# Antibody side chains at a helix-and-loop site on an ArsR family regulator

This site asks an antibody to satisfy different kinds of chemistry at once. The target, an ArsR family transcriptional regulator from Hyphomicrobiales, presents nonpolar patches on its helices, a loop with exposed backbone groups, and a scattering of acidic side chains. Covering the nonpolar surface pays only if the polar groups buried alongside it also find partners.

Target sequence: MESHFAGFRDHYDGNARLIILRALNEQGDGRLNDSLLLKTLQTFGINKGRDYLRQQLAWLETEAGVVRTTDIGTAQIVQILEAGEDHVEQRRVLPGIAKPSRPRA

Starting Fv sequence: VH: QVQLVQSGAEVKKPGASVKVSCKASGYTFGKRNINWVRQATGQGLEWMGGMSLWIKLTGYAQKFQGRVTMTTNTAISTAYMELSSLRSEDTAVYYCVREGRPSGREGKLIGGDPWGQGTLVTVSS VL: QSVLTQPPSASGTPGQRVTISCSGSSSNGGFSGVSWYQQLPGTAPKLLIYSNNKRPSGVPDRFSGSKSGTSASLAIGGLQSEDEADYYCAAKGLLELGAIVFGGGTRLTVL

Structure prediction before any mutation:
Amino acid sequence: MESHFAGFRDHYDGNARLIILRALNEQGDGRLNDSLLLKTLQTFGINKGRDYLRQQLAWLETEAGVVRTTDIGTAQIVQILEAGEDHVEQRRVLPGIAKPSRPRA
Amino acid sequence: QVQLVQSGAEVKKPGASVKVSCKASGYTFGKRNINWVRQATGQGLEWMGGMSLWIKLTGYAQKFQGRVTMTTNTAISTAYMELSSLRSEDTAVYYCVREGRPSGREGKLIGGDPWGQGTLVTVSS
Amino acid sequence: QSVLTQPPSASGTPGQRVTISCSGSSSNGGFSGVSWYQQLPGTAPKLLIYSNNKRPSGVPDRFSGSKSGTSASLAIGGLQSEDEADYYCAAKGLLELGAIVFGGGTRLTVL
Repeated sequence: MESHFAGFRDHYDGNARLIILRALNEQGDGRLNDSLLLKTLQTFGINKGRDYLRQQLAWLETEAGVVRTTDIGTAQIVQILEAGEDHVEQRRVLPGIAKPSRPRA
Repeated sequence: QVQLVQSGAEVKKPGASVKVSCKASGYTFGKRNINWVRQATGQGLEWMGGMSLWIKLTGYAQKFQGRVTMTTNTAISTAYMELSSLRSEDTAVYYCVREGRPSGREGKLIGGDPWGQGTLVTVSS
Repeated sequence: QSVLTQPPSASGTPGQRVTISCSGSSSNGGFSGVSWYQQLPGTAPKLLIYSNNKRPSGVPDRFSGSKSGTSASLAIGGLQSEDEADYYCAAKGLLELGAIVFGGGTRLTVL
């Protein structure tokens, strides 16, 4: 019953997680705030709200260990960690996060 | 190897607009943020705005909000900064700057390398 | 709101060690480091230090950086006449995409 939708949800979440990591990895310091990450997800067609983003960031931090989050009162700051960089750059691909595309020439 | 080459100097009248180009080579253009920084004669460095090309977002300094537009033409690896409603205090050298991030596990770079050579914009009546 | 404060000037004689300070608020978030730029007269700024204390390839090791809390320092050992330049600290702001906060700059004179 819920298992079919859970499987679909896993792919959806895996794509959202990859988008978050790629957005962070493209920044010189590897960080973005939550508002910018939310806009990024929406730009890529993940039309979810801040609560969804918060859930994915919690998973990325606590379950996967690929980001660190810091609350500065007015924003949540997200920093990609080495394990997240390794996933995006295909040095070590992690379960629960979509596989990155092949590098372009 | 990595280069940012900017368009030439410009002289403008107050109220006009200027569009400065910044052509990138030696790296994958869409993989790094580009920032625009200006420096009036004898003054410090002032951030104007930045672009993240992959996530297609642009951020502008509050001081320039409403007067500055930053765009790209990815096919020719070129970024643009357009400043409108020019005033004499906009006379400055304008720089494009790549936000550097070495690949792999080394160095998370904050700030910019390389810088373009600068474009002098003179606003005089 | 981030502000990075530098002394407006510094000086030294050849061979000496000079330190330039950079004091700021906590807007750096502790995740990003301070960078330092050298600007020779009539030229674009050049990156000297990134991530508080790392040098890009080609920057001599007599340039070093450090950070403690909200304060950062650039140290120049074995001062040379060609080190006469303007020096800027910078850090990335947390709220705008790509925001860079620059210090006001320090004019270094080699006597």

Numbering is sequential along each chain and follows no antibody scheme. Binder residues carry a VH or VL label, and unlabelled residues belong to the target. All structures and effects described here are computed predictions, judged at the interface, and none is a measurement.

At the start, VH CDR-H2 covers the helical surface around Ala23, Thr40 and Phe44. VH CDR-H3 follows the loop from Gln27 to Asp29 and reaches toward Glu85, while VL CDR-L3 meets Asp29, Asn33 and Leu36. Each mutant is compared with its parent, the best design up to that point.

## 1. VH N33F/S52E and VL L97I

For the VH N33F/S52E and VL L97I mutant, the predicted verdict is an impaired binder. VH Asn33 in CDR-H1 and VH Ser52 in CDR-H2 both hydrogen-bond to Gln27 in the parent. Phenylalanine can only rest against that residue, and the new glutamate sits near the like-charged Glu26. In CDR-L3, VL Ile97 only grazes Leu36, which the leucine lay against. Losing the polar partners of Gln27 is a plausible cost, though no replacement is isolated.

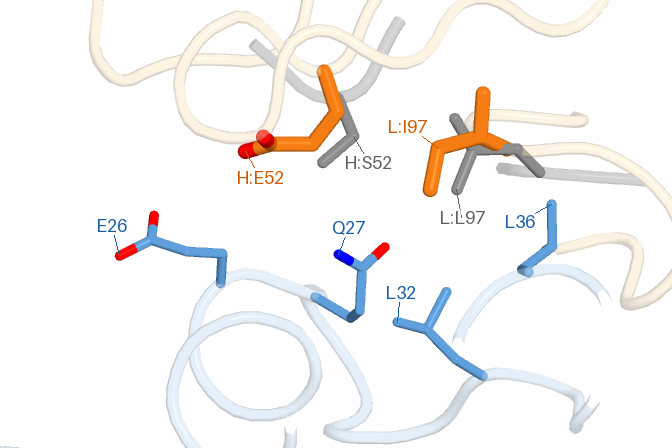
VL L97I and VH S52E near Glu26, Gln27, Leu32 and Leu36, with old side chains in gray, new ones in orange and target residues in blue. Only one of the repeated predictions is pictured each time, with dashes for its possible hydrogen bonds; the description keeps to bonds found in a majority of the models.

## 2. VH L57F/R101D/I110V

The predicted outcome of VH L57F/R101D/I110V is a loss of binding. In CDR-H3, VH Arg101 hydrogen-bonds to the backbone of Asn25, Gln27 and Gly28 and forms a salt bridge with Glu85. Aspartate, shorter and opposite in charge, holds none of these. VH Phe57 keeps the leucine's contact with Lys39 and adds Leu36, while VH Val110 still meets Asp29. The aspartate is the likeliest liability, but its share cannot be separated.

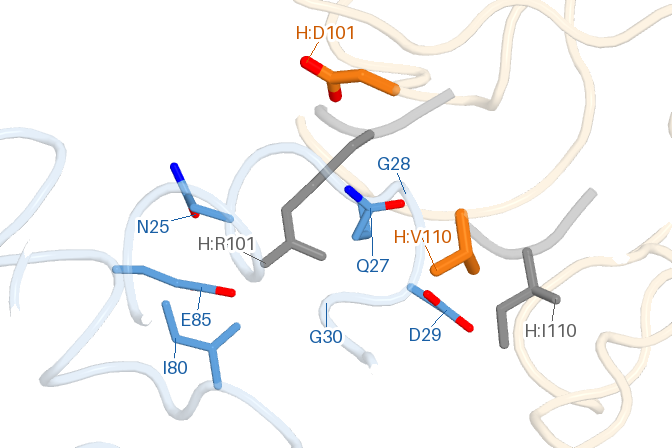
VH R101D and I110V beside Asn25, Gln27, Gly28, Asp29 and Glu85.

## 3. VH R32G

Per the model, VH R32G enhances recognition of the target. VH Arg32 in CDR-H1 only brushes Glu26, despite their complementary charges, whereas glycine hydrogen-bonds to it through the backbone. Removing the side chain may let the main chain settle into a better position. VH Arg101 gives up its bond to the Gln27 backbone, but the balance is favorable and this mutant becomes the parent.

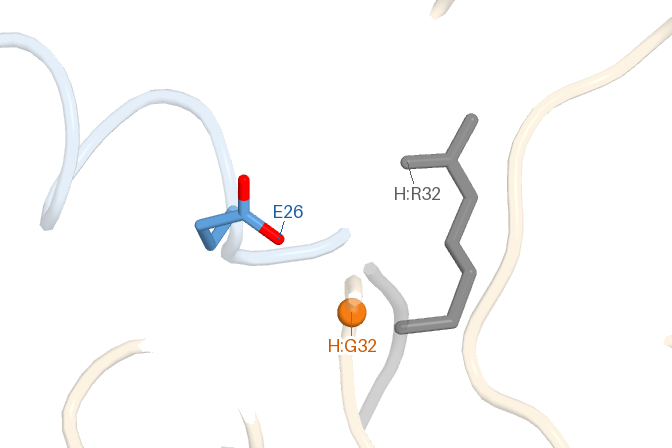
VH R32G next to Glu26.

## 4. VH L57D

VH L57D merits a look because it is predicted to impair binding severely. VH Leu57 in CDR-H2 lies against Lys39, so an acid might seem a natural partner. The mutant, however, cannot be placed reliably on the target, and its contacts are unknown. One inference is that this position needs nonpolar bulk against the lysine's hydrocarbon stem more than it needs a countercharge.

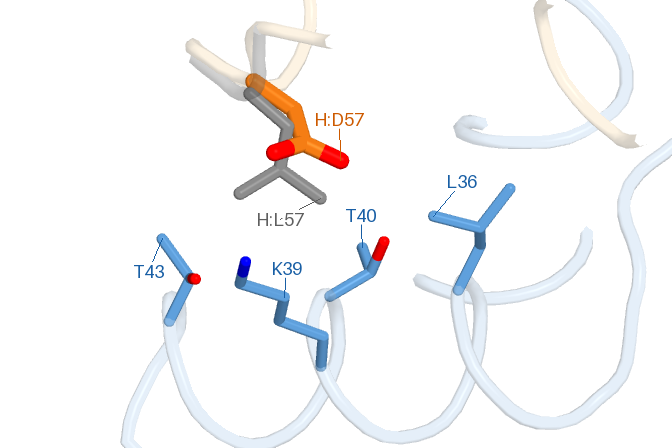
VH L57D, with the mutant laid onto the parent's pose, near Leu36, Lys39, Thr40 and Thr43.

## 5. VH G32R/I55V and VL L97D

When VH G32R/I55V and VL L97D enter the parent, predicted binding declines sharply. Restoring VH Arg32 removes the backbone bond to Glu26. VH Val55 in CDR-H2 keeps the isoleucine's contacts with Ala23 and Thr40 and adds Phe44, and VL Asp97 still lies against Leu36. Elsewhere, VL Ser32 loses its hydrogen bond to Asp29, and VL Leu95 its backbone bond to Asn33. The reversion undoes a known predicted gain, but need not account for the whole drop.

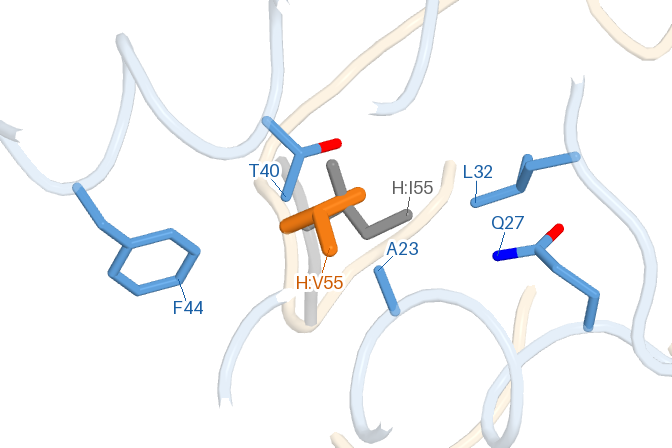
VH I55V among Ala23, Thr40 and Phe44.

## 6. VH N33Y

Versus the parent, VH N33Y is expected to bind worse. The asparagine's hydrogen bond to Gln27 disappears, and tyrosine finds no lasting contact in its place. VH Glu99 also loses its bond to the Gly28 backbone, and new CDR-H2 contacts with Glu26 and Phe44 do not compensate. Together with the phenylalanine in mutant 1, this suggests that a small polar side chain suits the position better than a ring.

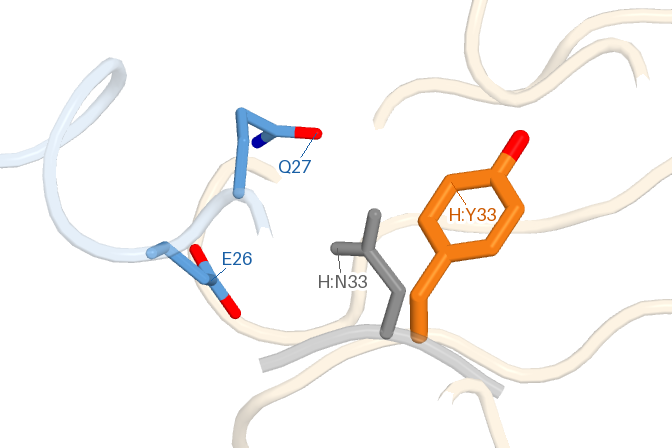
VH N33Y beside Glu26 and Gln27.

## 7. VH W54D

For VH W54D, the computed verdict is a greatly impaired binder. In the parent, VH Trp54 in CDR-H2 spreads across Ile19, Arg22, Ala23, Glu26 and Phe44. With aspartate there, no dependable arrangement of the complex emerges. A small charged group cannot cover the area that an indole does, so the tryptophan probably anchors the antibody on these helices.

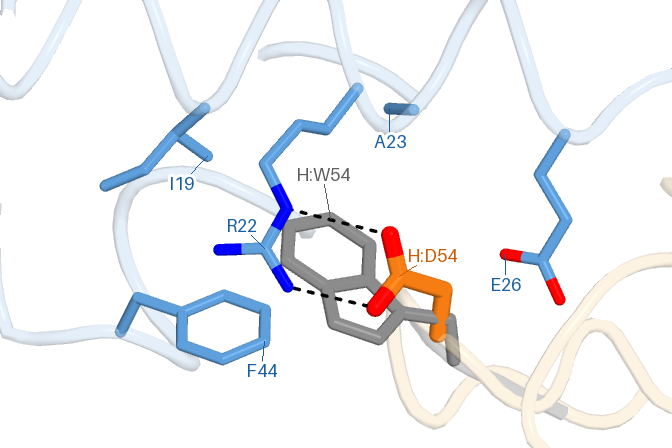
VH W54D at the patch formed by Ile19, Arg22, Ala23, Glu26 and Phe44.

## 8. VH L57Y/R101K/G104A

The modelled outcome of VH L57Y/R101K/G104A is a gain in binding. VH Tyr57 leans on Leu36, where the leucine met Lys39. In this parent VH Arg101 holds only a hydrogen bond to Asn25, while lysine lies along Asn25, Gly28 and Glu85 and forms a salt bridge with the last. VH position 104 in CDR-H3 makes no persistent contact as either glycine or alanine, and VL Leu94 loses its backbone bond to Asn33. The lysine's fit is an attractive explanation, but credit belongs to the set, which is carried forward whole.

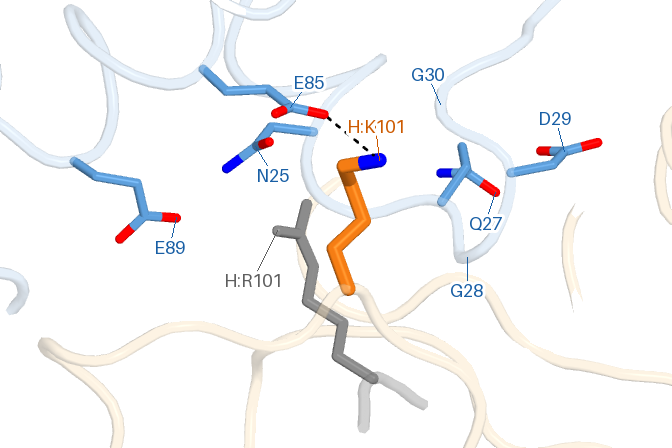
VH R101K near Asn25, Gln27, Gly28 and Glu85.

## 9. VL L97D

Per the model, VL L97D probably leaves recognition intact. Aspartate keeps the leucine's contact with Leu36 and adds a hydrogen bond to Asn33. That bond may just offset the cost of bringing a charge beside a nonpolar residue. The parent retains leucine, and this replacement now looks an unlikely cause of the drop in mutant 5, although the background differs.

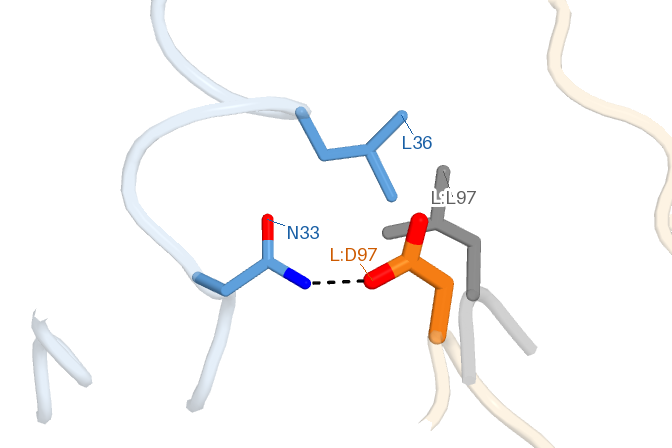
VL L97D beside Asn33 and Leu36.

## 10. VH I55V

VH I55V merits a look because it greatly weakens predicted binding. Valine touches Ala23 and Thr40 just as isoleucine does, and the only contact lost is between VH Lys31 and Glu26. These contacts do not explain so large an effect. The missing carbon may leave a looser fit against the helices, which could also have contributed in mutant 5.

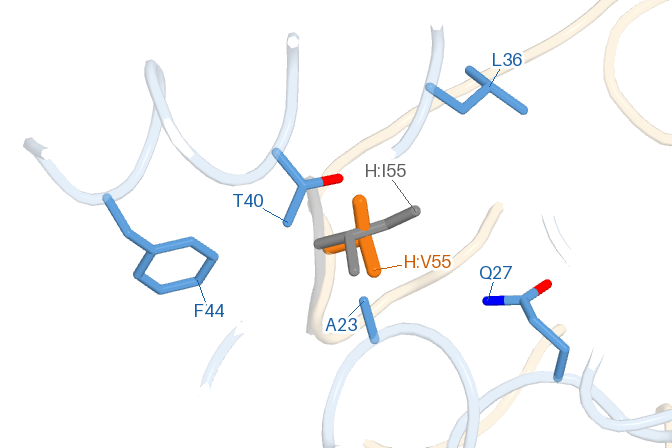
VH I55V near Ala23, Leu36, Thr40 and Phe44.

## 11. VH E99T

When VH E99T is introduced, computed binding falls steeply. VH Glu99 in CDR-H3 sits near the like-charged Asp29, but it also rests against Gly28 and hydrogen-bonds to its backbone. Threonine makes no stable contact. VH Asn33 lets go of Gln27 and VH Lys101 of Gly28, although VL gains contacts with Asp29 and Arg31. The glutamate seems to organize the grip on this loop, a role that outweighs any repulsion.

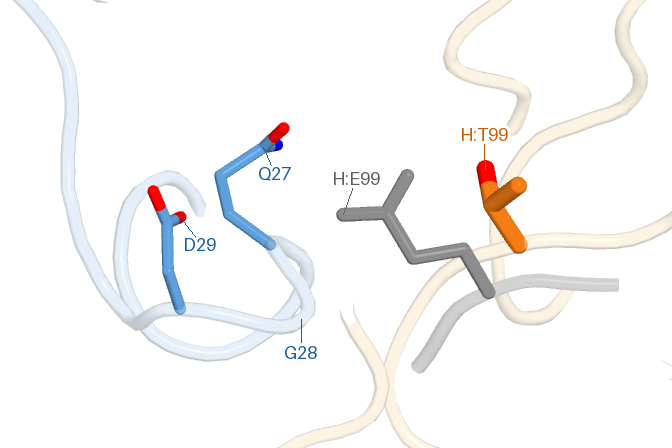
VH E99T beside Gln27, Gly28 and Asp29.

## 12. VH P102I

Versus the parent, VH P102I is predicted to bind better. VH Pro102 in CDR-H3 has no regular partner, whereas isoleucine forms a main-chain hydrogen bond with the Gly28 backbone. Proline lacks an amide hydrogen and restricts the chain, so the benefit may come from its removal more than from the isoleucine side chain. Next door, VH Lys101 trades its Glu85 salt bridge for hydrogen bonds to Asn25 and to the backbone of Asn25 and Gln27. This mutant becomes the parent.

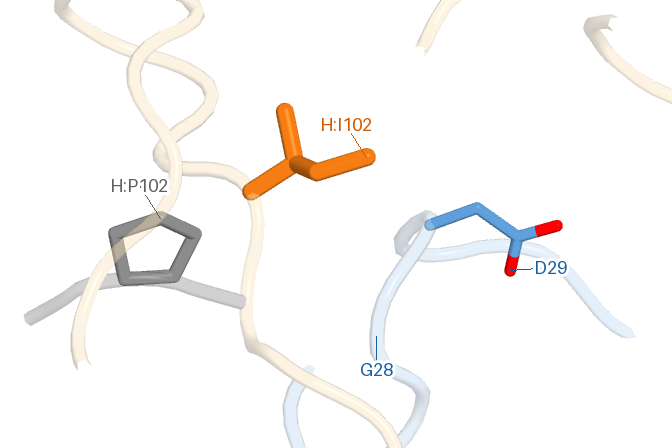
VH P102I beside Gly28 and Asp29, with the old binder laid onto the new pose.

## 13. VH I55A

For VH I55A, the predicted verdict is a far weaker binder. Alanine no longer sits against Ala23 and only skims Thr40, Thr43 and Phe44, while VH Lys101 slips off Gly28. As with valine, shortening the side chain is costly, which suggests that the space between these helices needs the full volume of isoleucine.

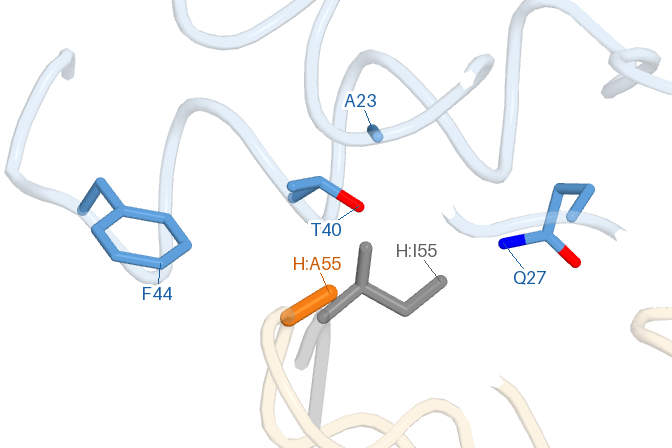
VH I55A near Ala23, Thr40 and Phe44.

## 14. VH K101V

The expected outcome of VH K101V is a loss of binding. Valine cannot make the lysine's hydrogen bonds to Asn25 and Gln27, and has only glancing contact with the loop. VH Ile102 loses its bond to Gly28 and VH Ser103 its bond to Glu85, despite a new salt bridge from VH Lys108 to Glu85. A long side chain ending in a donor appears to hold this whole stretch of CDR-H3 in place.

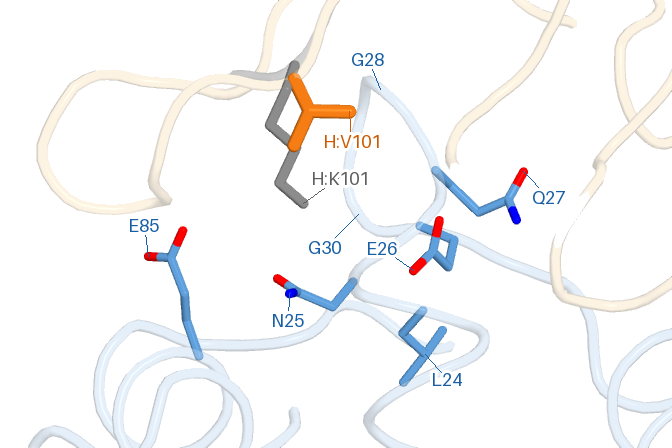
VH K101V near Asn25, Glu26, Gln27, Gly28 and Glu85.

## 15. VH K101Y/A104R and VL E96T

Per the model, VH K101Y/A104R with VL E96T strongly impairs recognition. VH Tyr101 merely brushes Asn25 and Glu26, without the lysine's hydrogen bonds. In this parent VH Ala104 nestles against Leu81 and Glu85 and bonds to Glu85 through its backbone, and arginine exchanges all that for a salt bridge to Glu85. VL Glu96 in CDR-L3 hardly reaches Asn33, and threonine makes no lasting contact. The bonds from VH Ile102 and VH Ser103 vanish again, echoing mutant 14, but the loss cannot be assigned to one replacement.

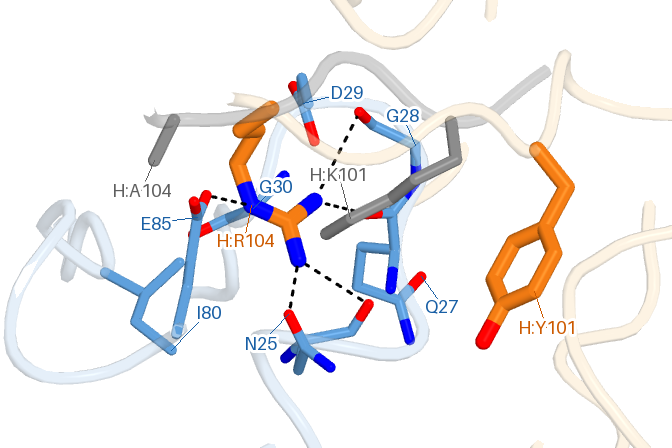
VH A104R and K101Y near Asn25, Gln27, Gly28 and Glu85.

## The resulting design and what the target wants

The best design is mutant 12, which carries VH R32G/L57Y/R101K/P102I/G104A and an unchanged VL. It is predicted to bind far better than the start, with a confidently modelled interface.

Final Fv sequence: VH: QVQLVQSGAEVKKPGASVKVSCKASGYTFGKGNINWVRQATGQGLEWMGGMSLWIKYTGYAQKFQGRVTMTTNTAISTAYMELSSLRSEDTAVYYCVREGKISAREGKLIGGDPWGQGTLVTVSS VL: QSVLTQPPSASGTPGQRVTISCSGSSSNGGFSGVSWYQQLPGTAPKLLIYSNNKRPSGVPDRFSGSKSGTSASLAIGGLQSEDEADYYCAAKGLLELGAIVFGGGTRLTVL

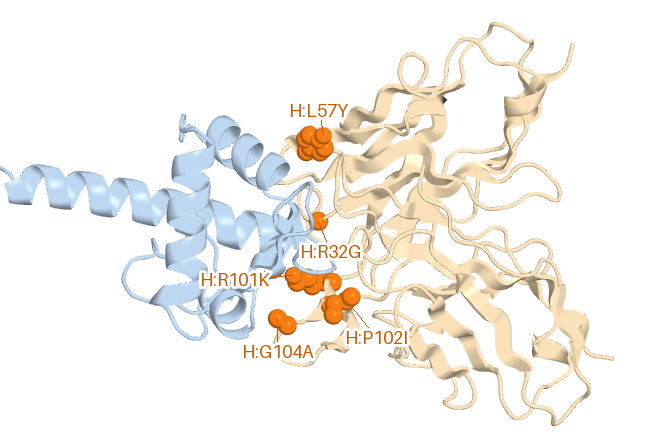
The whole final complex, with the target in pale blue, the binder in pale orange and side chains that differ from the start as orange spheres.

On the helices, the predictions favor substantial nonpolar side chains: VH Trp54 over Arg22, Ala23 and Phe44, VH Ile55 against Ala23 and Thr40, and leucine or tyrosine at VH 57 beside Lys39. They argue against shrinking VH 55 or placing aspartate at VH 54 or 57.

From Asn25 to Gly28, they favor well-placed hydrogen bonds. VH Asn33 and VH Ser52 serve Gln27, VH Glu99 holds the Gly28 backbone, and VH Lys101 supplies a long, flexible donor. Glycine at VH 32 and isoleucine in place of proline at VH 102 let the antibody's own backbone take part. Rings at VH 33, threonine at VH 99 and valine at VH 101 are disfavored, as are the combinations carrying aspartate or tyrosine at VH 101.

Around this core, VH Ser103 and VH Ala104 meet Glu85, VH Arg105 pairs with Glu82 and Asp86, VL Lys92 pairs with Asp29, and the backbone of VL Leu94 and VL Leu95 holds Asn33. VL 97 accepts leucine or aspartate. Charge matching alone is a poor guide here, and the predictions favor keeping close packing and backbone hydrogen bonds even where that means tolerating a like charge or giving up a salt bridge.